The target was phosphoribosylglycinamide formyltransferase from Bacteroidota.

Target sequence: MDFHQKIAVFASGAGSNAQKIIEFFSGSQVSVALVVCNKPNAGVLEIAKKHHIATLLIEKEQFFKGNAYVDELKEAGVNFIVLAGFLWKIPSALIRAFPHGLINIHPALLPKYGGKGMYGHHVHESVIHNKEKESGITIHYVDELYDHGKIIFQATCPVLADDDATSLANRIHKLEHEYYPQVIKELLHNSK

Starting binder sequence: MKKEQSVSVTKEGDYYIITIKEPSDDIVVTERWIVPAKDLTPEQIKALEEGKKNPSFLEALKKL

Predicted starting complex, target first:
């Protein structure tokens, strides 16, 4: 009997990474069983509808002060969580419920440009402002003992002399779209 | 700019660190995989360690 892995993708916005993940795993032994979102008008919800994937719209009280929707995730058969542009801090209850089953992608080369306020376009603005020669993405576990958890994978690209935050952001999005599905596949291949 | 892929492998503690430089158009993307040794089979470890000397190393790694 084949083991079937079911992912939940957590997102707060347009969902371009969620779309690439959904498309990548289409027809495979891995399925995206659920898209979890904290914003009722986020574009990722339309992507999920288009692909006939169930959605879960979450609220602050249950997420931060309740059980973080662990029961709903377990009932959906989810055994792996992928954060893809999800803007809320992950509560300890969720981390403990999915040990080694919760990963994030960050649009910088951690440990640089991590921490409070470093999300989305703000990261690229900071990279450009500081005249960095390189940028990239970091995929890592989410662990309650570390700010960003153990690093799994990084991809580095140059920051070009004529880059601005927008051109850098576009280059970083291409890395995210190329590598995040592949890293998820490799992690789930080795998971038991 | 030369369009050559390069691979290096180092072991740091209980991890293998695999660095792959992928030329693409006018830029080079560097991949860095941080893999716990305990998550690798003896065959995968042998391939990583022997692959340092083999240009087809990346293809062998992706098949494992």
């Amino acid at each position: 009997m084949d083991f079937h892995q079911k992912i939940a993708v957590f997102a707060s916005g347009a969902g371009s990474n969620a779309q690439k993940i959904i498309e990548f795993f289409s027809g495979s032994q891995v399925s995206v069983a659920l898209v979890v979102c904290n914003k009722p008008n986020a574009g990722v919800l339309e992507i999920a509808k288009k692909h006939h994937i169930a959605t879960l719209l979450i609220e602050k009280e249950q997420f931060f002060k309740g059980n973080a929707y662990v029961d709903e995730l377990k009932e959906a058969g989810v055994n792996f969580i992928v954060l893809a542009g999800f803007l809320w801090k992950i509560p300890s209850a969720l981390i403990r419920a999915f040990p080694h089953g919760l990963i994030n992608i960050h649009p910088a080369l951690l440990p640089k440009y991590g921490g409070k306020g470093m999300y989305g376009h703000h990261v690229h603005e900071s990279v450009i402002h500081n005249k960095e020669k390189e940028s990239g993405i970091t995929i890592h576990y989410v662990d309650e003992l570390y700010d960003h958890g153990k690093i799994i994978f990084q991809a580095t690209c140059p920051v070009l002399a004529d880059d601005d935050a927008t051109s850098l952001a576009n280059r970083i999005h291409k890395l995210e779209h190329e590598y995040y599905p592949q890293v998820i596949k490799e992690l789930l291949h080795n998971s038991k | 700019m030369k369009k050559e892929q390069s691979v290096s492998v180092t072991k740091e503690g209980d991890y293998y660190i695999i660095t792959i430089k992928e030329p693409s158009d006018d830029i080079v993307v560097t991949e860095r995989w941080i893999v716990p040794a305990k998550d690798l089979t003896p065959e995968q470890i042998k391939a990583l360690e022997e692959g340092k000397k083999n240009p087809s190393f990346l293809e062998a790694l992706k098949k494992l």

All structures and binding outcomes described here were computed, and none was measured in an experiment.

Given R32L+W33I+I34R, the model expected greatly diminished binding. In the starting design, these residues of the binder's third strand lay along a target strand. R32 hydrogen-bonded to the target's Q154, W33 rested against its F153, V183 and E186, and I34 touched its I151 and I152 while pairing backbones with I152. The mutant could not be placed reliably. Shrinking the tryptophan and putting a charge beside nonpolar residues were both plausible costs.

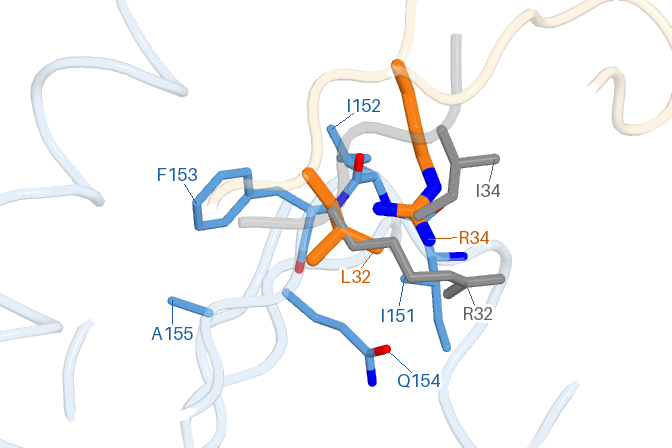
I34R and R32L, overlaid on the earlier pose near target I151 to A155, with old side chains gray, new ones orange and target residues blue. Dashes in these pictures mark polar contacts in a single prediction; the text goes by what most predictions agree on, which may be fewer bonds.

It seemed that R32Q+I34L+D39E, placed in the running best, was very unfavorable to predicted binding. Binder D39 lay in a loop with no lasting target contact, which cast suspicion on the strand changes. Glutamine is shorter than arginine and uncharged, and leucine lacks the β-branching that suits isoleucine to strands. With no dependable pose, these effects could not be separated.

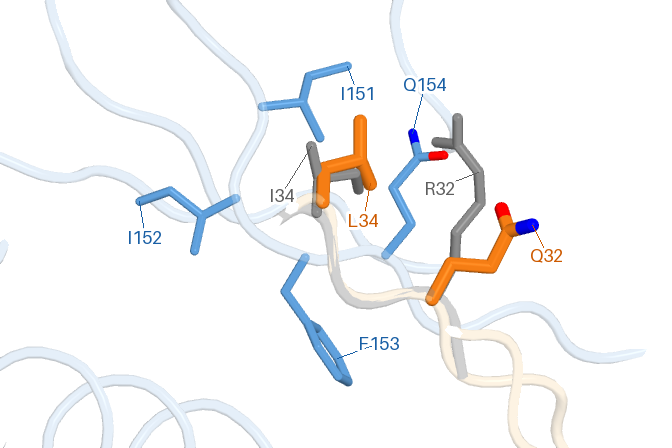
I34L and R32Q beside target I151, I152, F153 and Q154.

With Y15F+E31A+R32N, predicted binding stayed about the same, and the starting design remained the running best. F15, in the binder's second strand, still touched the target's K150, and A31, in the third, still touched its F153 and Y179, but the hydrogen bonds to K150 and Y179 were gone. N32 kept only the backbone pairing with target Q154. Binder I27 and I34 gained contacts with target R171 and F153, respectively. The lost bonds were apparently dispensable or compensated.

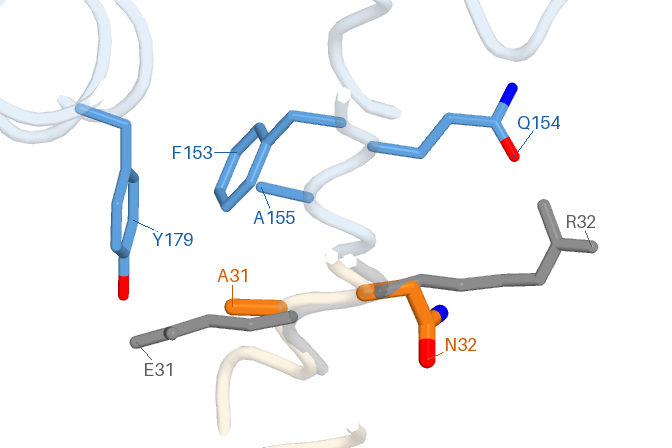
E31A and R32N near target F153, Q154, A155 and Y179.

With Y15M+I27L+E31D introduced, the predicted affinity fell steeply, and the binder's position became uncertain. The changes removed the ring that lay against target K150 and reshaped the side chain touching target P158. Aspartate, a poor strand former, also held its charge closer to the backbone than E31 had, which may have suited the target's aromatic F153 and Y179 badly.

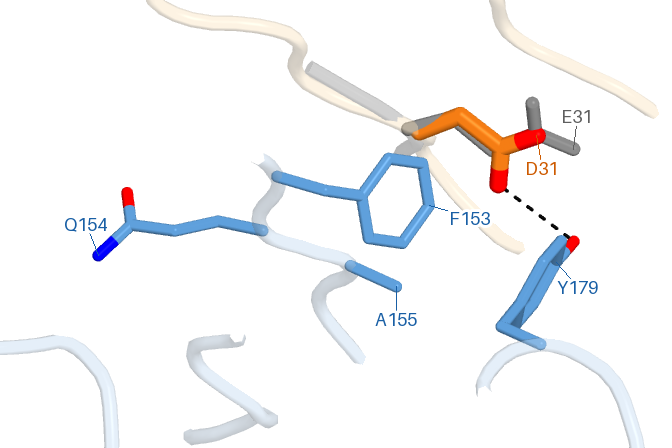
E31D near target F153, Q154, A155 and Y179.

For Y15D+E31P+V35I, the predicted effect on binding was unfavorable. D15 formed a salt bridge with target K150, and binder position 35 made no lasting contact before or after. P31 still touched target F153 and Y179 but lost the hydrogen bond to Y179. Proline has no amide hydrogen and fits strands poorly, so it may have outweighed the salt bridge and several new contacts nearby.

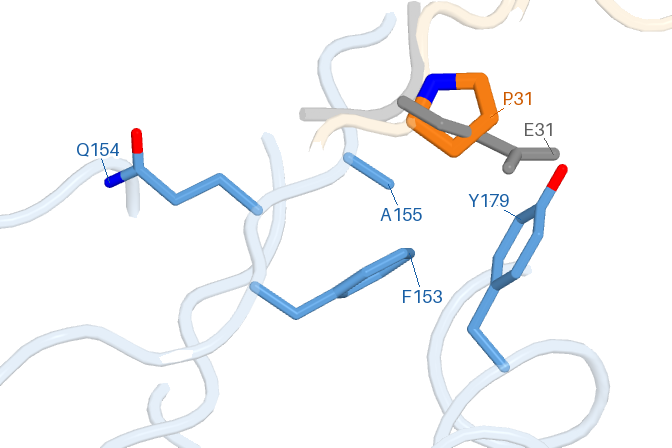
E31P beside target F153, Q154, A155 and Y179.

Within the binding strand, E31W+R32Q+W33V strongly disfavored binding in the model, which found no convincing arrangement of the complex. Tryptophan may have been too bulky beside target F153 and Y179, while valine could hardly cover the surface that W33 had spanned.

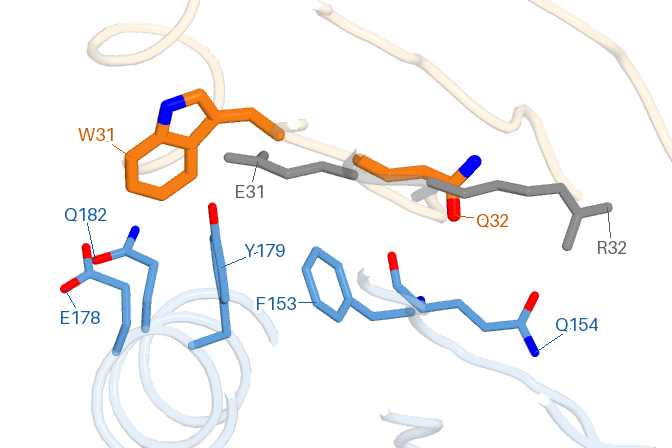
E31W and R32Q, overlaid on the earlier pose near target F153, Q154, E178, Y179 and Q182.

Given V29I+E31L, the model expected improved binding, and this mutant became the running best. In the binder's third strand, V29 had touched target L175 and Y179, whereas I29 touched C157 and L175. L31 gave up the glutamate's hydrogen bond to target Y179 but kept contact with that ring and F153, and also reached A155. Together the changes probably filled the greasy surface between the target's strand and helix better, without the cost of burying a carboxylate.

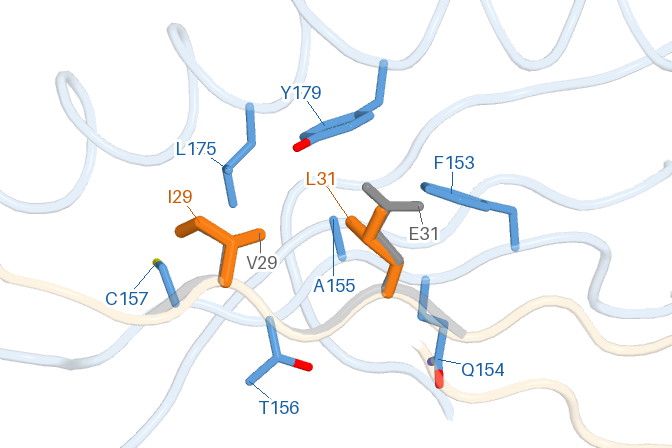
E31L and V29I among target F153, A155, C157, L175 and Y179.

It seemed that L31P+I34T was highly unfavorable to predicted binding, and no trustworthy pose emerged. Proline replaced the leucine lying against target F153, A155 and Y179, while threonine offered target I151 and I152 a smaller, more polar partner. The earlier mutant containing P31 had retained a pose, hinting that I34T added damage, although the backgrounds differed.

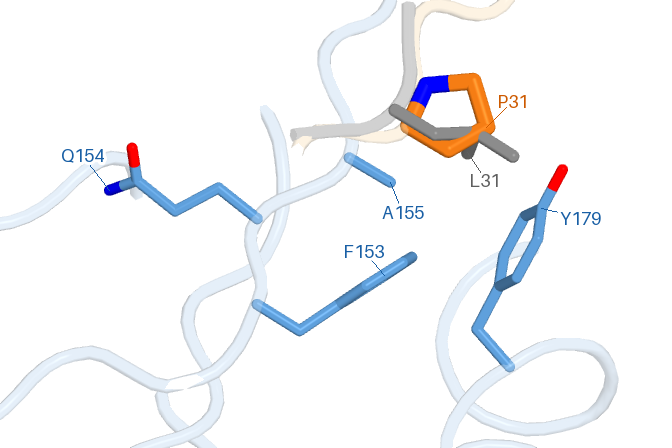
L31P near target F153, Q154, A155 and Y179.

Under T30Y+E59N, predicted binding essentially stayed put, and neither change was kept. Y30 made the same backbone hydrogen bond to target T156 as the threonine had, an interaction that needs no particular side chain. Position 59, in the binder's second helix, had no persistent target contact in either form.

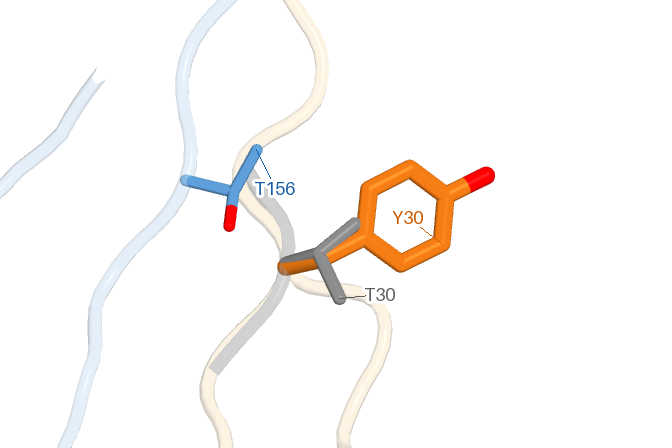
T30Y beside target T156.

With Y15D+E49K+K62W introduced, the predicted affinity rose, and all three changes entered the running best. D15 replaced the tyrosine's contact with target K150 by a salt bridge, and binder P36 came against the same lysine. In the binder's second helix, K62 had formed a salt bridge with target E186 and touched H189, whereas W62 laid its broad ring against E186. Position 49, in the first helix, stayed off the interface. The credit could not be divided, but the result suggested that Y15D had not caused the earlier loss alongside E31P.

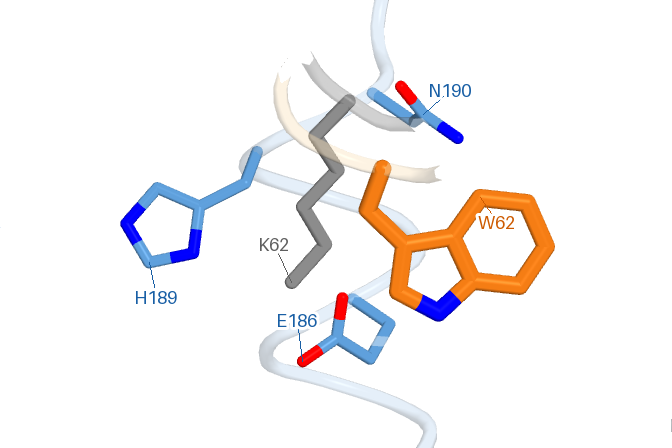
K62W near target E186, H189 and N190.

For E22D+L31I+I34L, the computed effect on binding was severely unfavorable, and the binder shifted on the target. Binder E22 had only grazed target Y179, and D22 lost that contact. I31 retained only F153 of the leucine's target partners. L34 lost both the contacts with target I151 and I152 and the backbone pairing. The hydrogen bond from binder R32 to target Q154 and the contact of binder P36 with target K150 also vanished, although binder E59 found a salt bridge with target K185. Since leucine and isoleucine are isomers, shape appeared to matter as well as hydrophobicity.

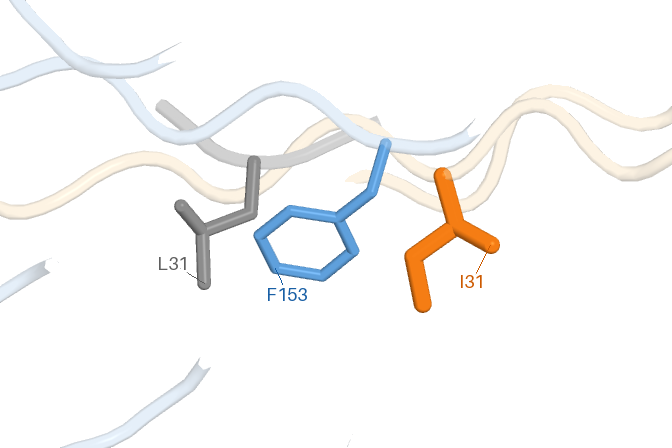
L31I beside target F153, with the old binder overlaid on the new pose.

Within the binder's third strand, L31S+R32F+I34E heavily disfavored predicted binding and left the pose unresolved. Small, polar serine and charged glutamate were probably poor partners for the nonpolar target residues that L31 and I34 had covered. Phenylalanine also lacked arginine's hydrogen-bonding groups for target Q154.

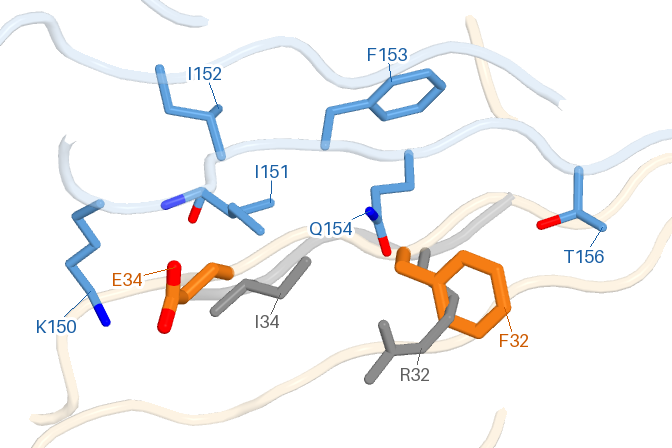
R32F and I34E, overlaid on the earlier pose near target K150 to Q154 and T156.

Given A37E+N54D+K63S, the model expected improved binding, and the mutant became the running best. Binder positions 37 and 54 lay in loops and 63 in the second helix, and none touched the target consistently before or after. The changes made the binder more negative, but the contacts did not explain the gain.

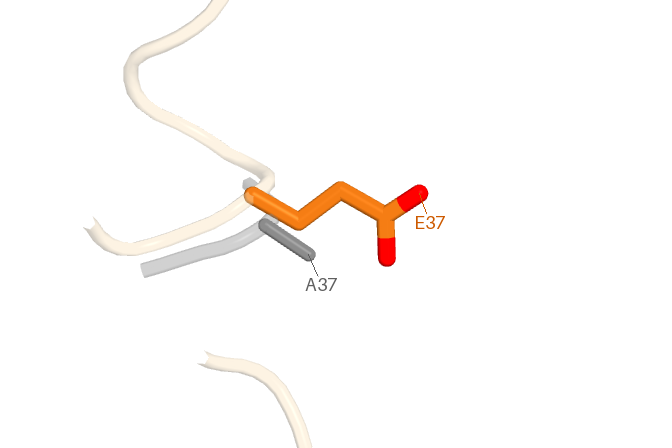
A37E, with no target residue close enough to be drawn.

It seemed that L31N+W62Y was unfavorable to predicted binding. N31 touched target F153 and Y179 and restored a hydrogen bond to Y179, but lost A155. W62, which in the running best lay against target E186 and N190, gave way to a tyrosine that merely brushed E186 and K192. Binder E22 and I29 also gained interactions with target Y179, yet these apparently could not repay the lost nonpolar coverage.

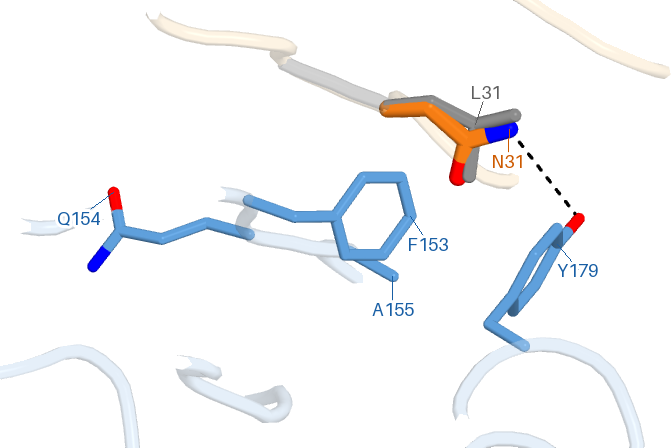
L31N near target F153, Q154, A155 and Y179.

With D15N+W33I+W62K, predicted binding went down. Neutral N15 lost the salt bridge to target K150, binder P36 left that lysine, and binder K38 brought a like charge near it. I33 kept target F153 but no longer reached V183 or E186, and K62 only skimmed E186. Each change removed an interaction, so all may have contributed.

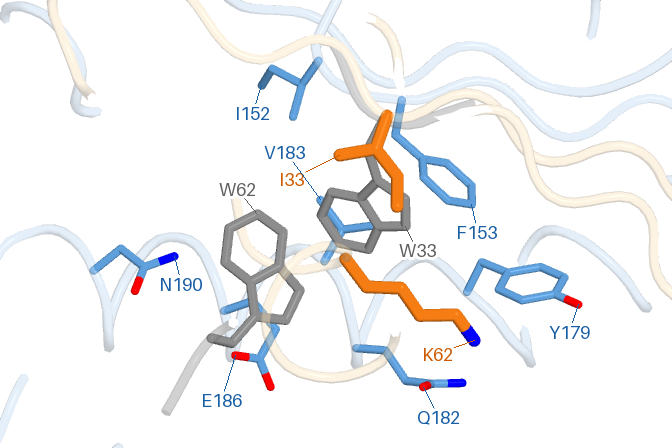
W33I and W62K near target F153, V183, E186 and N190.

The best design overall therefore carried Y15D+V29I+E31L+A37E+E49K+N54D+K62W+K63S. It was predicted to bind far better than the starting design, with a confidently modelled interface.

Final binder sequence: MKKEQSVSVTKEGDDYIITIKEPSDDIVITLRWIVPEKDLTPEQIKALKEGKKDPSFLEALWSL

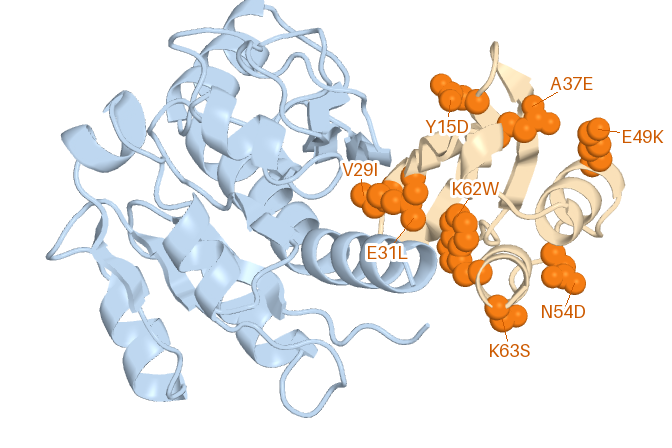
The final complex, with the target pale blue, the binder pale orange and side chains that differ from the start shown as orange spheres.

For this target, the predictions favored a binder strand that paired through the backbone at positions 30, 32 and 34 with target T156, Q154 and I152. Positions 30 and 32 tolerated tyrosine and asparagine, respectively, although the best design kept threonine and arginine. Nonpolar side chains carried much of the remaining interface: binder I27 against target P158, I29 against C157 and L175, L31 against F153, A155 and Y179, W33 against F153, V183 and E186, and I34 against I151 and I152. At the edges, the predictions favored binder D15 and P36 beside target K150, and binder W62 against target E186 and N190.

The changes to avoid were proline, tryptophan, isoleucine or a short polar residue at binder position 31, a smaller side chain at 33, and any of the tested replacements for I34, even leucine. Because changes always came in groups, these preferences rested on recurring patterns, the clearest being that every mutant altering I34 was predicted to bind far worse.